Mutating a nanobody against a Bacillus DUF960 protein

A methionine on one of the target's helices is the landmark of this site, with three side chains of the starting nanobody gathered around it. The target is a DUF960 domain-containing protein from Bacillus, possibly just one domain of it, and the binder is a 120-residue VHH. All structures and binding effects here are predictions, and none was measured.

Target sequence: MKIFNLYRQCYGTASIDKILPSIITKSIWDFFKTQIIMRSNTKSLLSYKHIFNLKLEDNYLVLNYQQENLDFEIRSKTNVIVDNLPMEQSIWIIDNGKSFIMMLPSDY

Starting nanobody: QVQLQESGGGLVQAGGSLRLSCAASGRTFGILAMAWFRQTPGKEREFVAAIDVRFDSPLYADSVKGRLTISRGNAKNTVSLQMNVLKPDDTAVYYCAAYTLSGDDFSKYWGQGTQVTVSS

Modelled complex:
Amino acid sequence: MKIFNLYRQCYGTASIDKILPSIITKSIWDFFKTQIIMRSNTKSLLSYKHIFNLKLEDNYLVLNYQQENLDFEIRSKTNVIVDNLPMEQSIWIIDNGKSFIMMLPSDY
Amino acid sequence: QVQLQESGGGLVQAGGSLRLSCAASGRTFGILAMAWFRQTPGKEREFVAAIDVRFDSPLYADSVKGRLTISRGNAKNTVSLQMNVLKPDDTAVYYCAAYTLSGDDFSKYWGQGTQVTVSS
């Protein structure tokens, strides 16, 4: 049984702050929080690990969202314009029971 | 305060189609998502579908996947529910909901409901 708390604090690791502009981290948080609130009305399983793969398409940020061990994937082209993305990035949001933590896989 | 107005309900034969619409008004700035629920007499409201209005990302209950489609409407702060291949079991009052976030405060607003009746 998975436990979900809509009022948890959201943090980023120091690595995230160094690599990603705040407009990108804000977009990921906005998308994630909306996904969580929408799913609060369902009996869907919630993973502790939420995976975001970032890409650019015509300078627009594209989010590819997955939950670990669940067979789904959501692709969303945002209206956030980014001149460059240092590299294609895998970004995780980890639910540690008290907080949601945005991190790089290497921060785990 | 957010006000929600549903439309498009009615009577339809099994196998037919209906399109429901919901428009939000009032303080709509903080709407993150809109959703459809349904309720039959004697039962709790059942989740049908939701959509992230900013990122256009839909979510469906398993029981309706493939037959019902939620989408953003043409007008701002409007969502639609396209209902195809309707069955008598789809008979219910359909409610629109909106989810808002202001600071750390989540709120959920309901419409008045619209009746959908599917005859065999």

Numbering is sequential along each chain, not by an antibody scheme, which makes that methionine target M38. Every mutation was made in the nanobody and compared with the baseline, the best design up to that point.

1. D104N removed a charge from a CDR3 residue that only grazed target Y7. The model expected binding to be unaltered, and the baseline stayed. N104 brushed target L6 instead, so the charge probably contributed little at such a glancing contact.

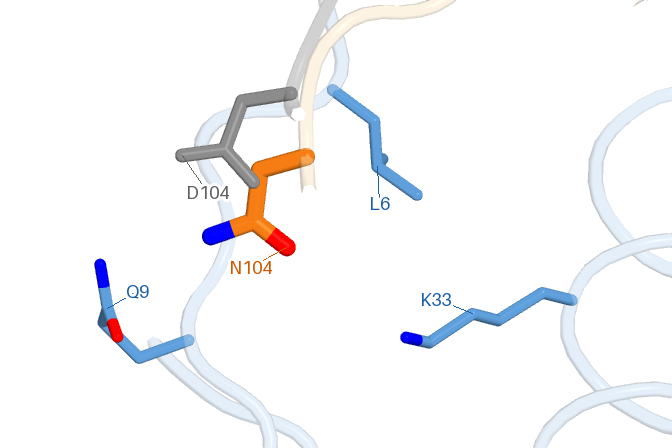
D104N near target L6, Q9 and K33, with the old side chain in gray, the new one in orange and target residues in blue. Only one of the repeated predictions is pictured each time, with dashes for its possible hydrogen bonds; the text counts only contacts that most of the models share.

2. D52T replaced a CDR2 aspartate that rested against target T34. This variant was probably a far weaker binder than the baseline and was dropped. No reliable pose emerged, so any explanation is a guess, but the loop may have depended on aspartate's charge or shape.

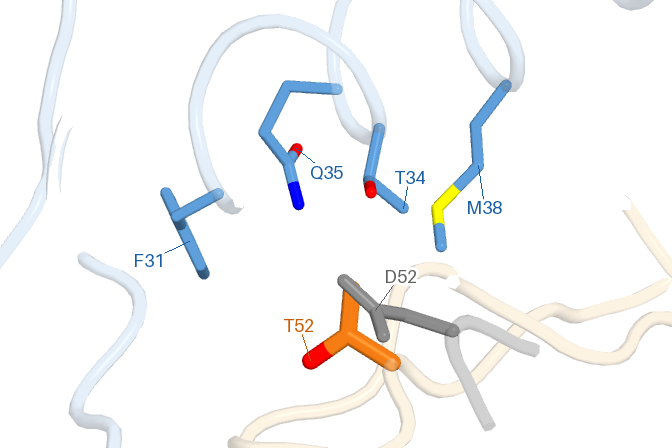
D52T with target F31, T34, Q35 and M38.

3. L59I moved the branch point of a CDR2 side chain lying against target M38 and R39. It seemed to disfavor complex formation and was not kept. I59 reached both residues, but binder F47 lost contact with target N41, and binder S57 lost its hydrogen bond to target Q35. Branching nearer the backbone may have shifted how this face sat on the helix.

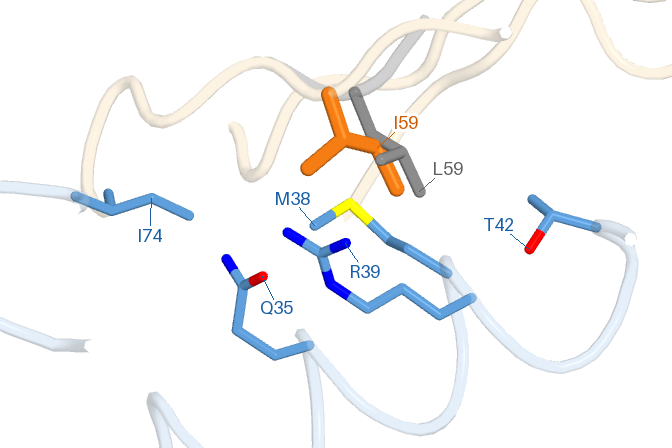
L59I with target Q35, M38, R39, T42 and I74.

4. F106V shrank a CDR3 side chain that touched target L6, Y7 and I37. The predicted result was an improvement, and it became the baseline. V106 packed against target I3, F4, L6 and I37 and made backbone-to-backbone hydrogen bonds with I3 and F4. Binder D104 gained a backbone pairing with target L6, and binder D105 a salt bridge to target K2. Valine is compact and suits extended backbones, so it likely let CDR3 lie along the target's N-terminal strand.

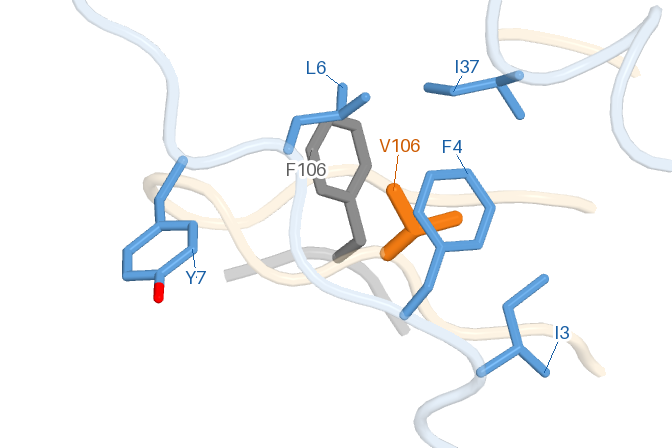
F106V with target I3, F4, L6, Y7 and I37.

5. A50G took away the CDR2 methyl group that met target M38. In the model this was unfavorable to binding, so alanine stayed. G50 hardly reached M38, and the bond from binder S57 to target Q35 disappeared. The methyl probably filled a small nonpolar space beside the methionine.

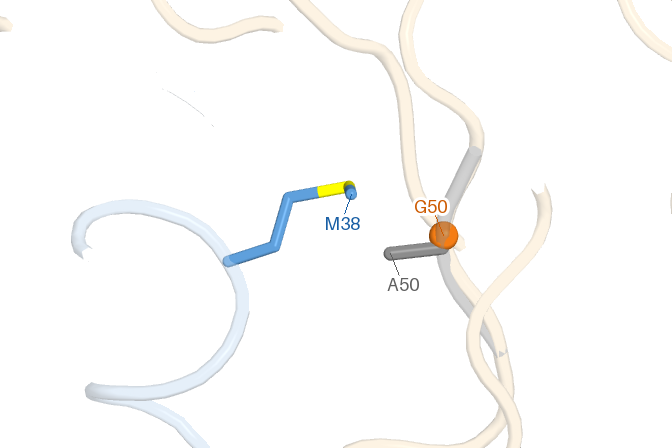
A50G beside target M38.

6. A50S added a hydroxyl at the same contact with target M38. The model expected diminished binding, and the variant was discarded. S50 still packed on M38, while binder V106 lost contact with target L6. Together with the glycine result, this suggests the spot prefers a small side chain that is also nonpolar.

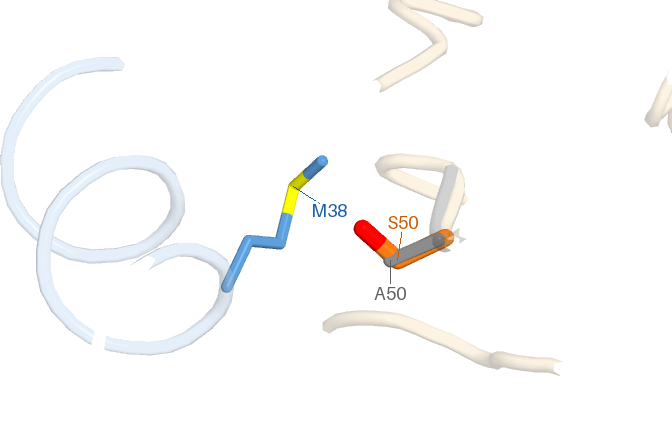
A50S beside target M38.

7. L59D put a carboxylate where leucine lay against target M38, R39 and T42 in the current baseline. The variant was probably a much weaker binder and went no further. The model could not place it with confidence. Despite the nearby target arginine, this position apparently needed a hydrophobic side chain and, judging by L59I, leucine's particular shape.

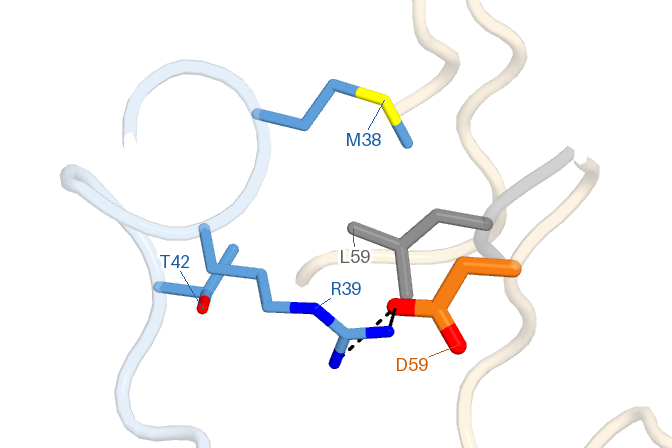
L59D with target M38, R39 and T42.

8. D52N swapped the acid next to target T34 for its amide. This seemed to disfavor complex formation strongly, and D52 was retained. N52 touched both T34 and M38 of the target, though binder F47 came away from target N41. Those contacts hardly explain so large a drop. Since threonine also fared badly, the carboxylate itself may matter, perhaps by organizing CDR2.

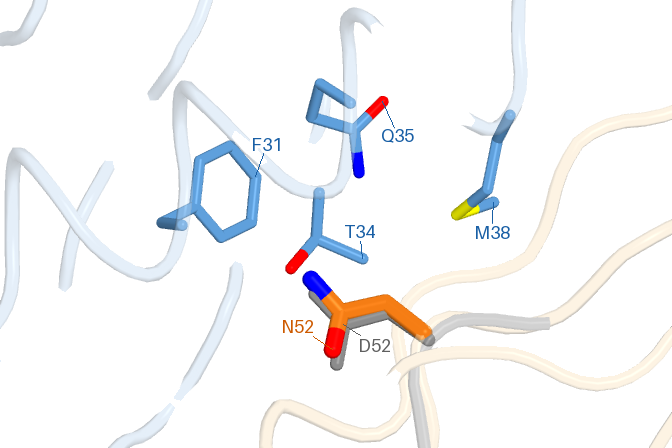
D52N with target F31, T34, Q35 and M38.

9. Y99G removed a CDR3 tyrosine that packed against target I3 and I37 and hydrogen bonded to target N41. The prediction was a major setback, leaving the baseline in place. No dependable pose was found. Losing both the ring and its hydroxyl presumably cost an anchor between the target's strand and helix, and glycine may also have loosened the loop.

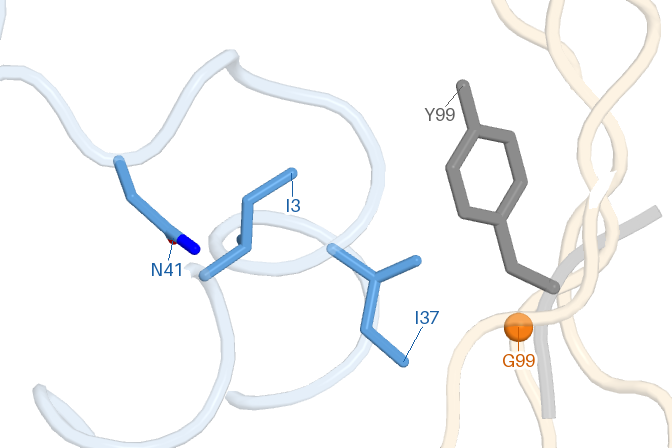
Y99G with target I3, I37 and N41.

10. D104S shortened a residue that now touched target L6 and Y7 and paired with the L6 backbone. It appeared inconsequential for predicted binding and was not adopted. S104 kept the backbone bond and the Y7 contact. A main-chain bond needs no particular side chain, which may explain the tolerance here.

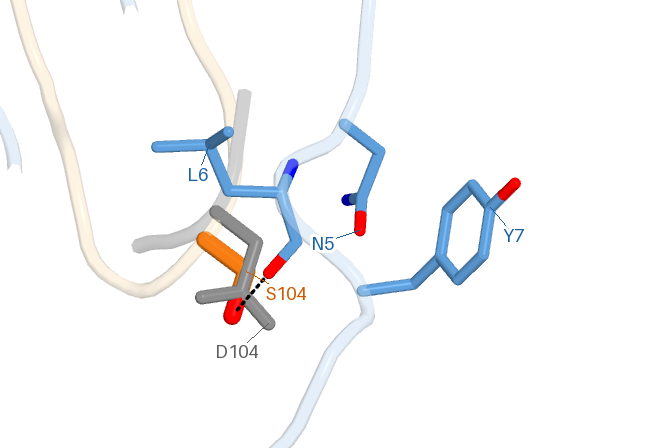
D104S with target N5, L6 and Y7.

11. Y99Q put a flexible amide in place of the tyrosine that contacted target I3, I37 and N41. The model expected greatly diminished binding, so tyrosine stayed. Q99 still touched I37 and hydrogen bonded to N41, but no longer reached I3. Binder D104 lost its backbone bond to target L6, and binder D105 its salt bridge to target K2. The N41 bond alone was evidently not enough, and the ring probably helped hold CDR3 against the strand.

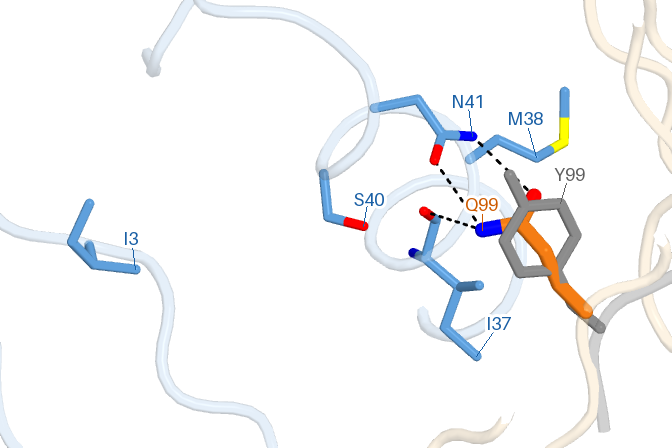
Y99Q with target I3, I37, M38, S40 and N41.

12. L32N made a CDR1 residue polar where it only skimmed target T34 and I37. The variant was probably about as good a binder as the baseline, which remained unchanged. N32 packed against T34 and hydrogen bonded to it. Binder L101 gained contact with target K33, while binder Y99 lost target I3, so gains and losses may have canceled.

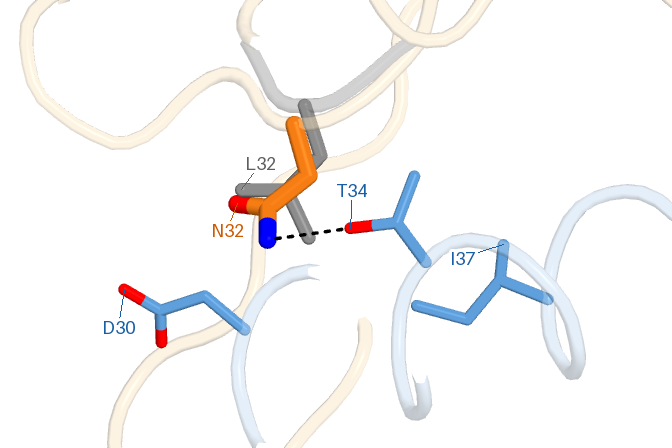
L32N with target D30, T34 and I37.

13. S107L enlarged a CDR3 residue in faint contact with target M1, K2 and I3. It seemed to leave complex formation essentially unaffected and was not carried forward. L107 packed against K2, but leaning on a flexible lysine probably buried too little to matter.

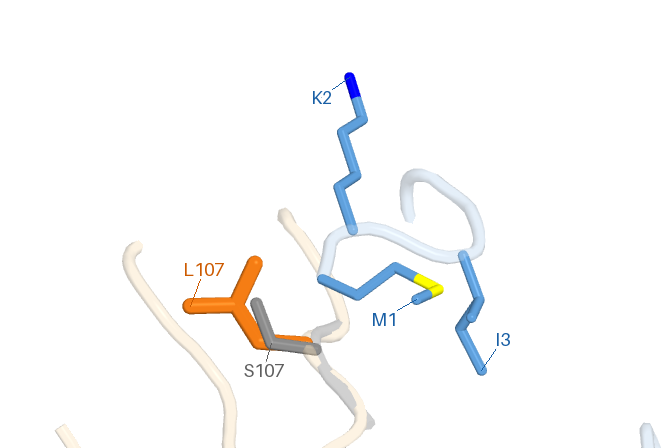
S107L with target M1, K2 and I3.

14. K108W replaced a CDR3 lysine that packed against target I3 and paired with the backbone of target M1. The predicted outcome was a large setback, and the mutation was rejected. W108 touched target M1 and N41 but lost the backbone pairing. Binder V106 also lost its backbone bond to target I3 and its contact with target L6. The bulky, rigid ring may have pried CDR3 away from the strand.

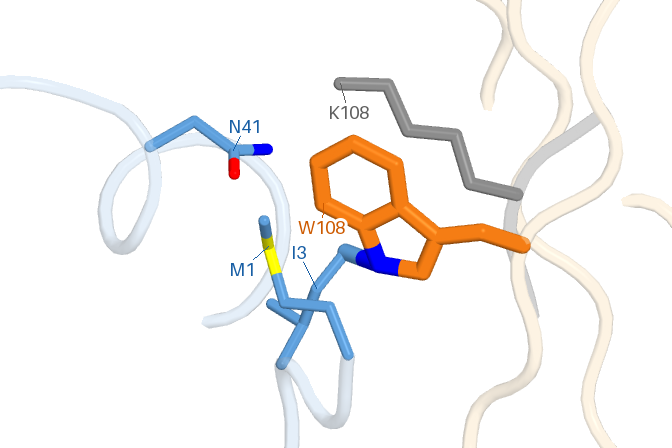
K108W with target M1, I3 and N41.

15. K108R changed the same lysine, at target M1 and I3, while keeping its charge. The model found it favorable to binding, and it joined F106V in the baseline. R108 preserved both contacts and hydrogen bonded to target N41, a bond that lysine had made in the starting design but lacked after F106V. Arginine's longer reach likely let it serve strand and helix together.

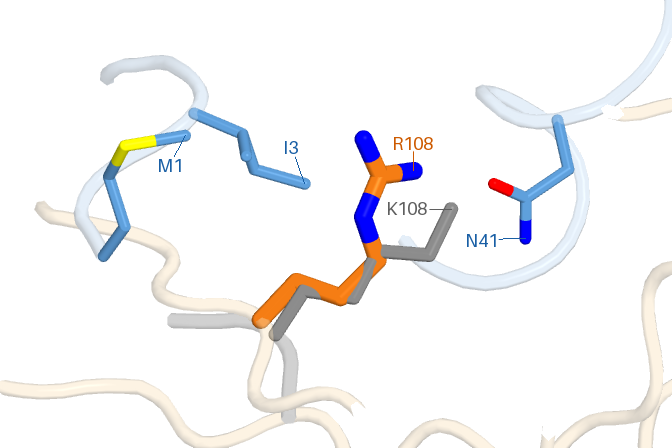
K108R with target M1, I3 and N41.

16. T100S removed a methyl from a CDR3 residue with no consistent target contact. The model expected diminished binding, and T100 was kept. S100 made no stable contact either, but binder L101 lost its packing on target L6, and binder V106 its packing on target I3. Threonine may have supported the loop's shape from behind the interface.

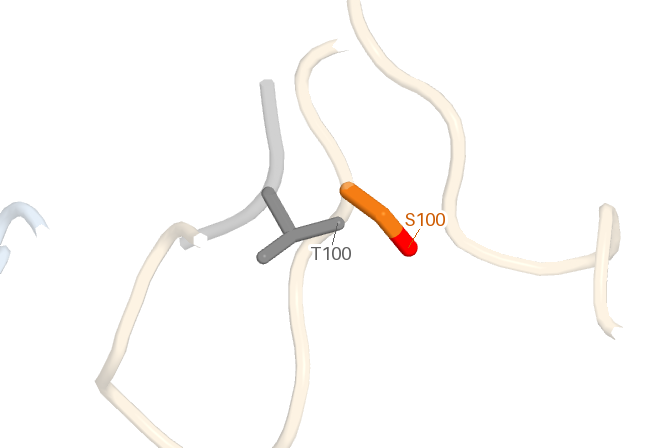
T100S, with no target residue close enough to be drawn.

17. S57G removed the side chain of a CDR2 serine that hydrogen bonded to target Q35. This variant was probably the weaker binder, so the baseline stood. G57 bonded to Q35 through its backbone, and binder R54 gained packing against target D30. The contacts do not account for the decline, although glycine may have made CDR2 more flexible.

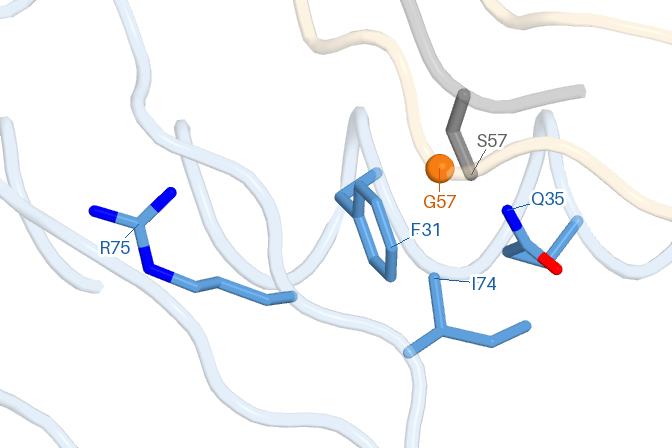
S57G with target F31, Q35, I74 and R75.

The best design overall was F106V/K108R, predicted to bind far better than the starting nanobody, with a confidently modelled interface.

Final nanobody: QVQLQESGGGLVQAGGSLRLSCAASGRTFGILAMAWFRQTPGKEREFVAAIDVRFDSPLYADSVKGRLTISRGNAKNTVSLQMNVLKPDDTAVYYCAAYTLSGDDVSRYWGQGTQVTVSS

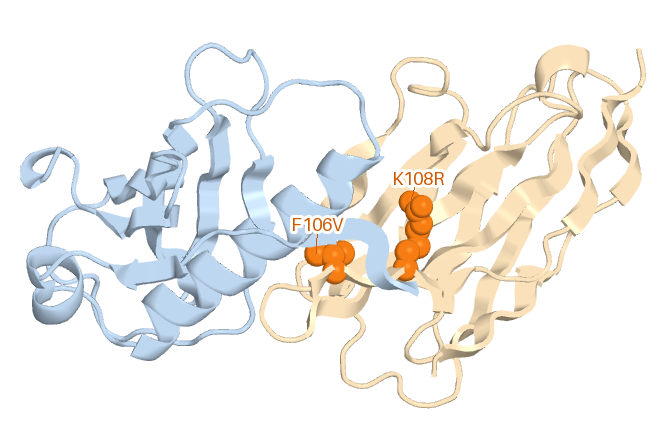
The whole final complex, with the target in pale blue, the binder in pale orange and the side chains that differ from the start as orange spheres.

The predictions favored a binder that gripped both the target's N-terminal strand and the helix carrying M38. Along the strand, they favored backbone pairing from binder positions 104, 106 and 108, with a compact valine at 106 and a long, basic arginine at 108. The aromatic Y99 linked target I3, I37 and N41, and T100 seemed to support the loop. Around target T34 to R39, the preferred binder residues were the acidic D52, the small nonpolar A50, the hydroxyl-bearing S57 and the hydrophobic L59. Binder F37, F47, R54 and F55 also made contacts, but were never varied.

Binder positions 32, 104 and 107 tolerated the substitutions tried, with no predicted gain. The changes to avoid, by these predictions, were bulky rings at 106 or 108, loss of the ring at 99 or the carboxylate at 52, a charge or altered branching at 59, a hydroxyl at 50, and trimming the side chains at 50, 57 or 100.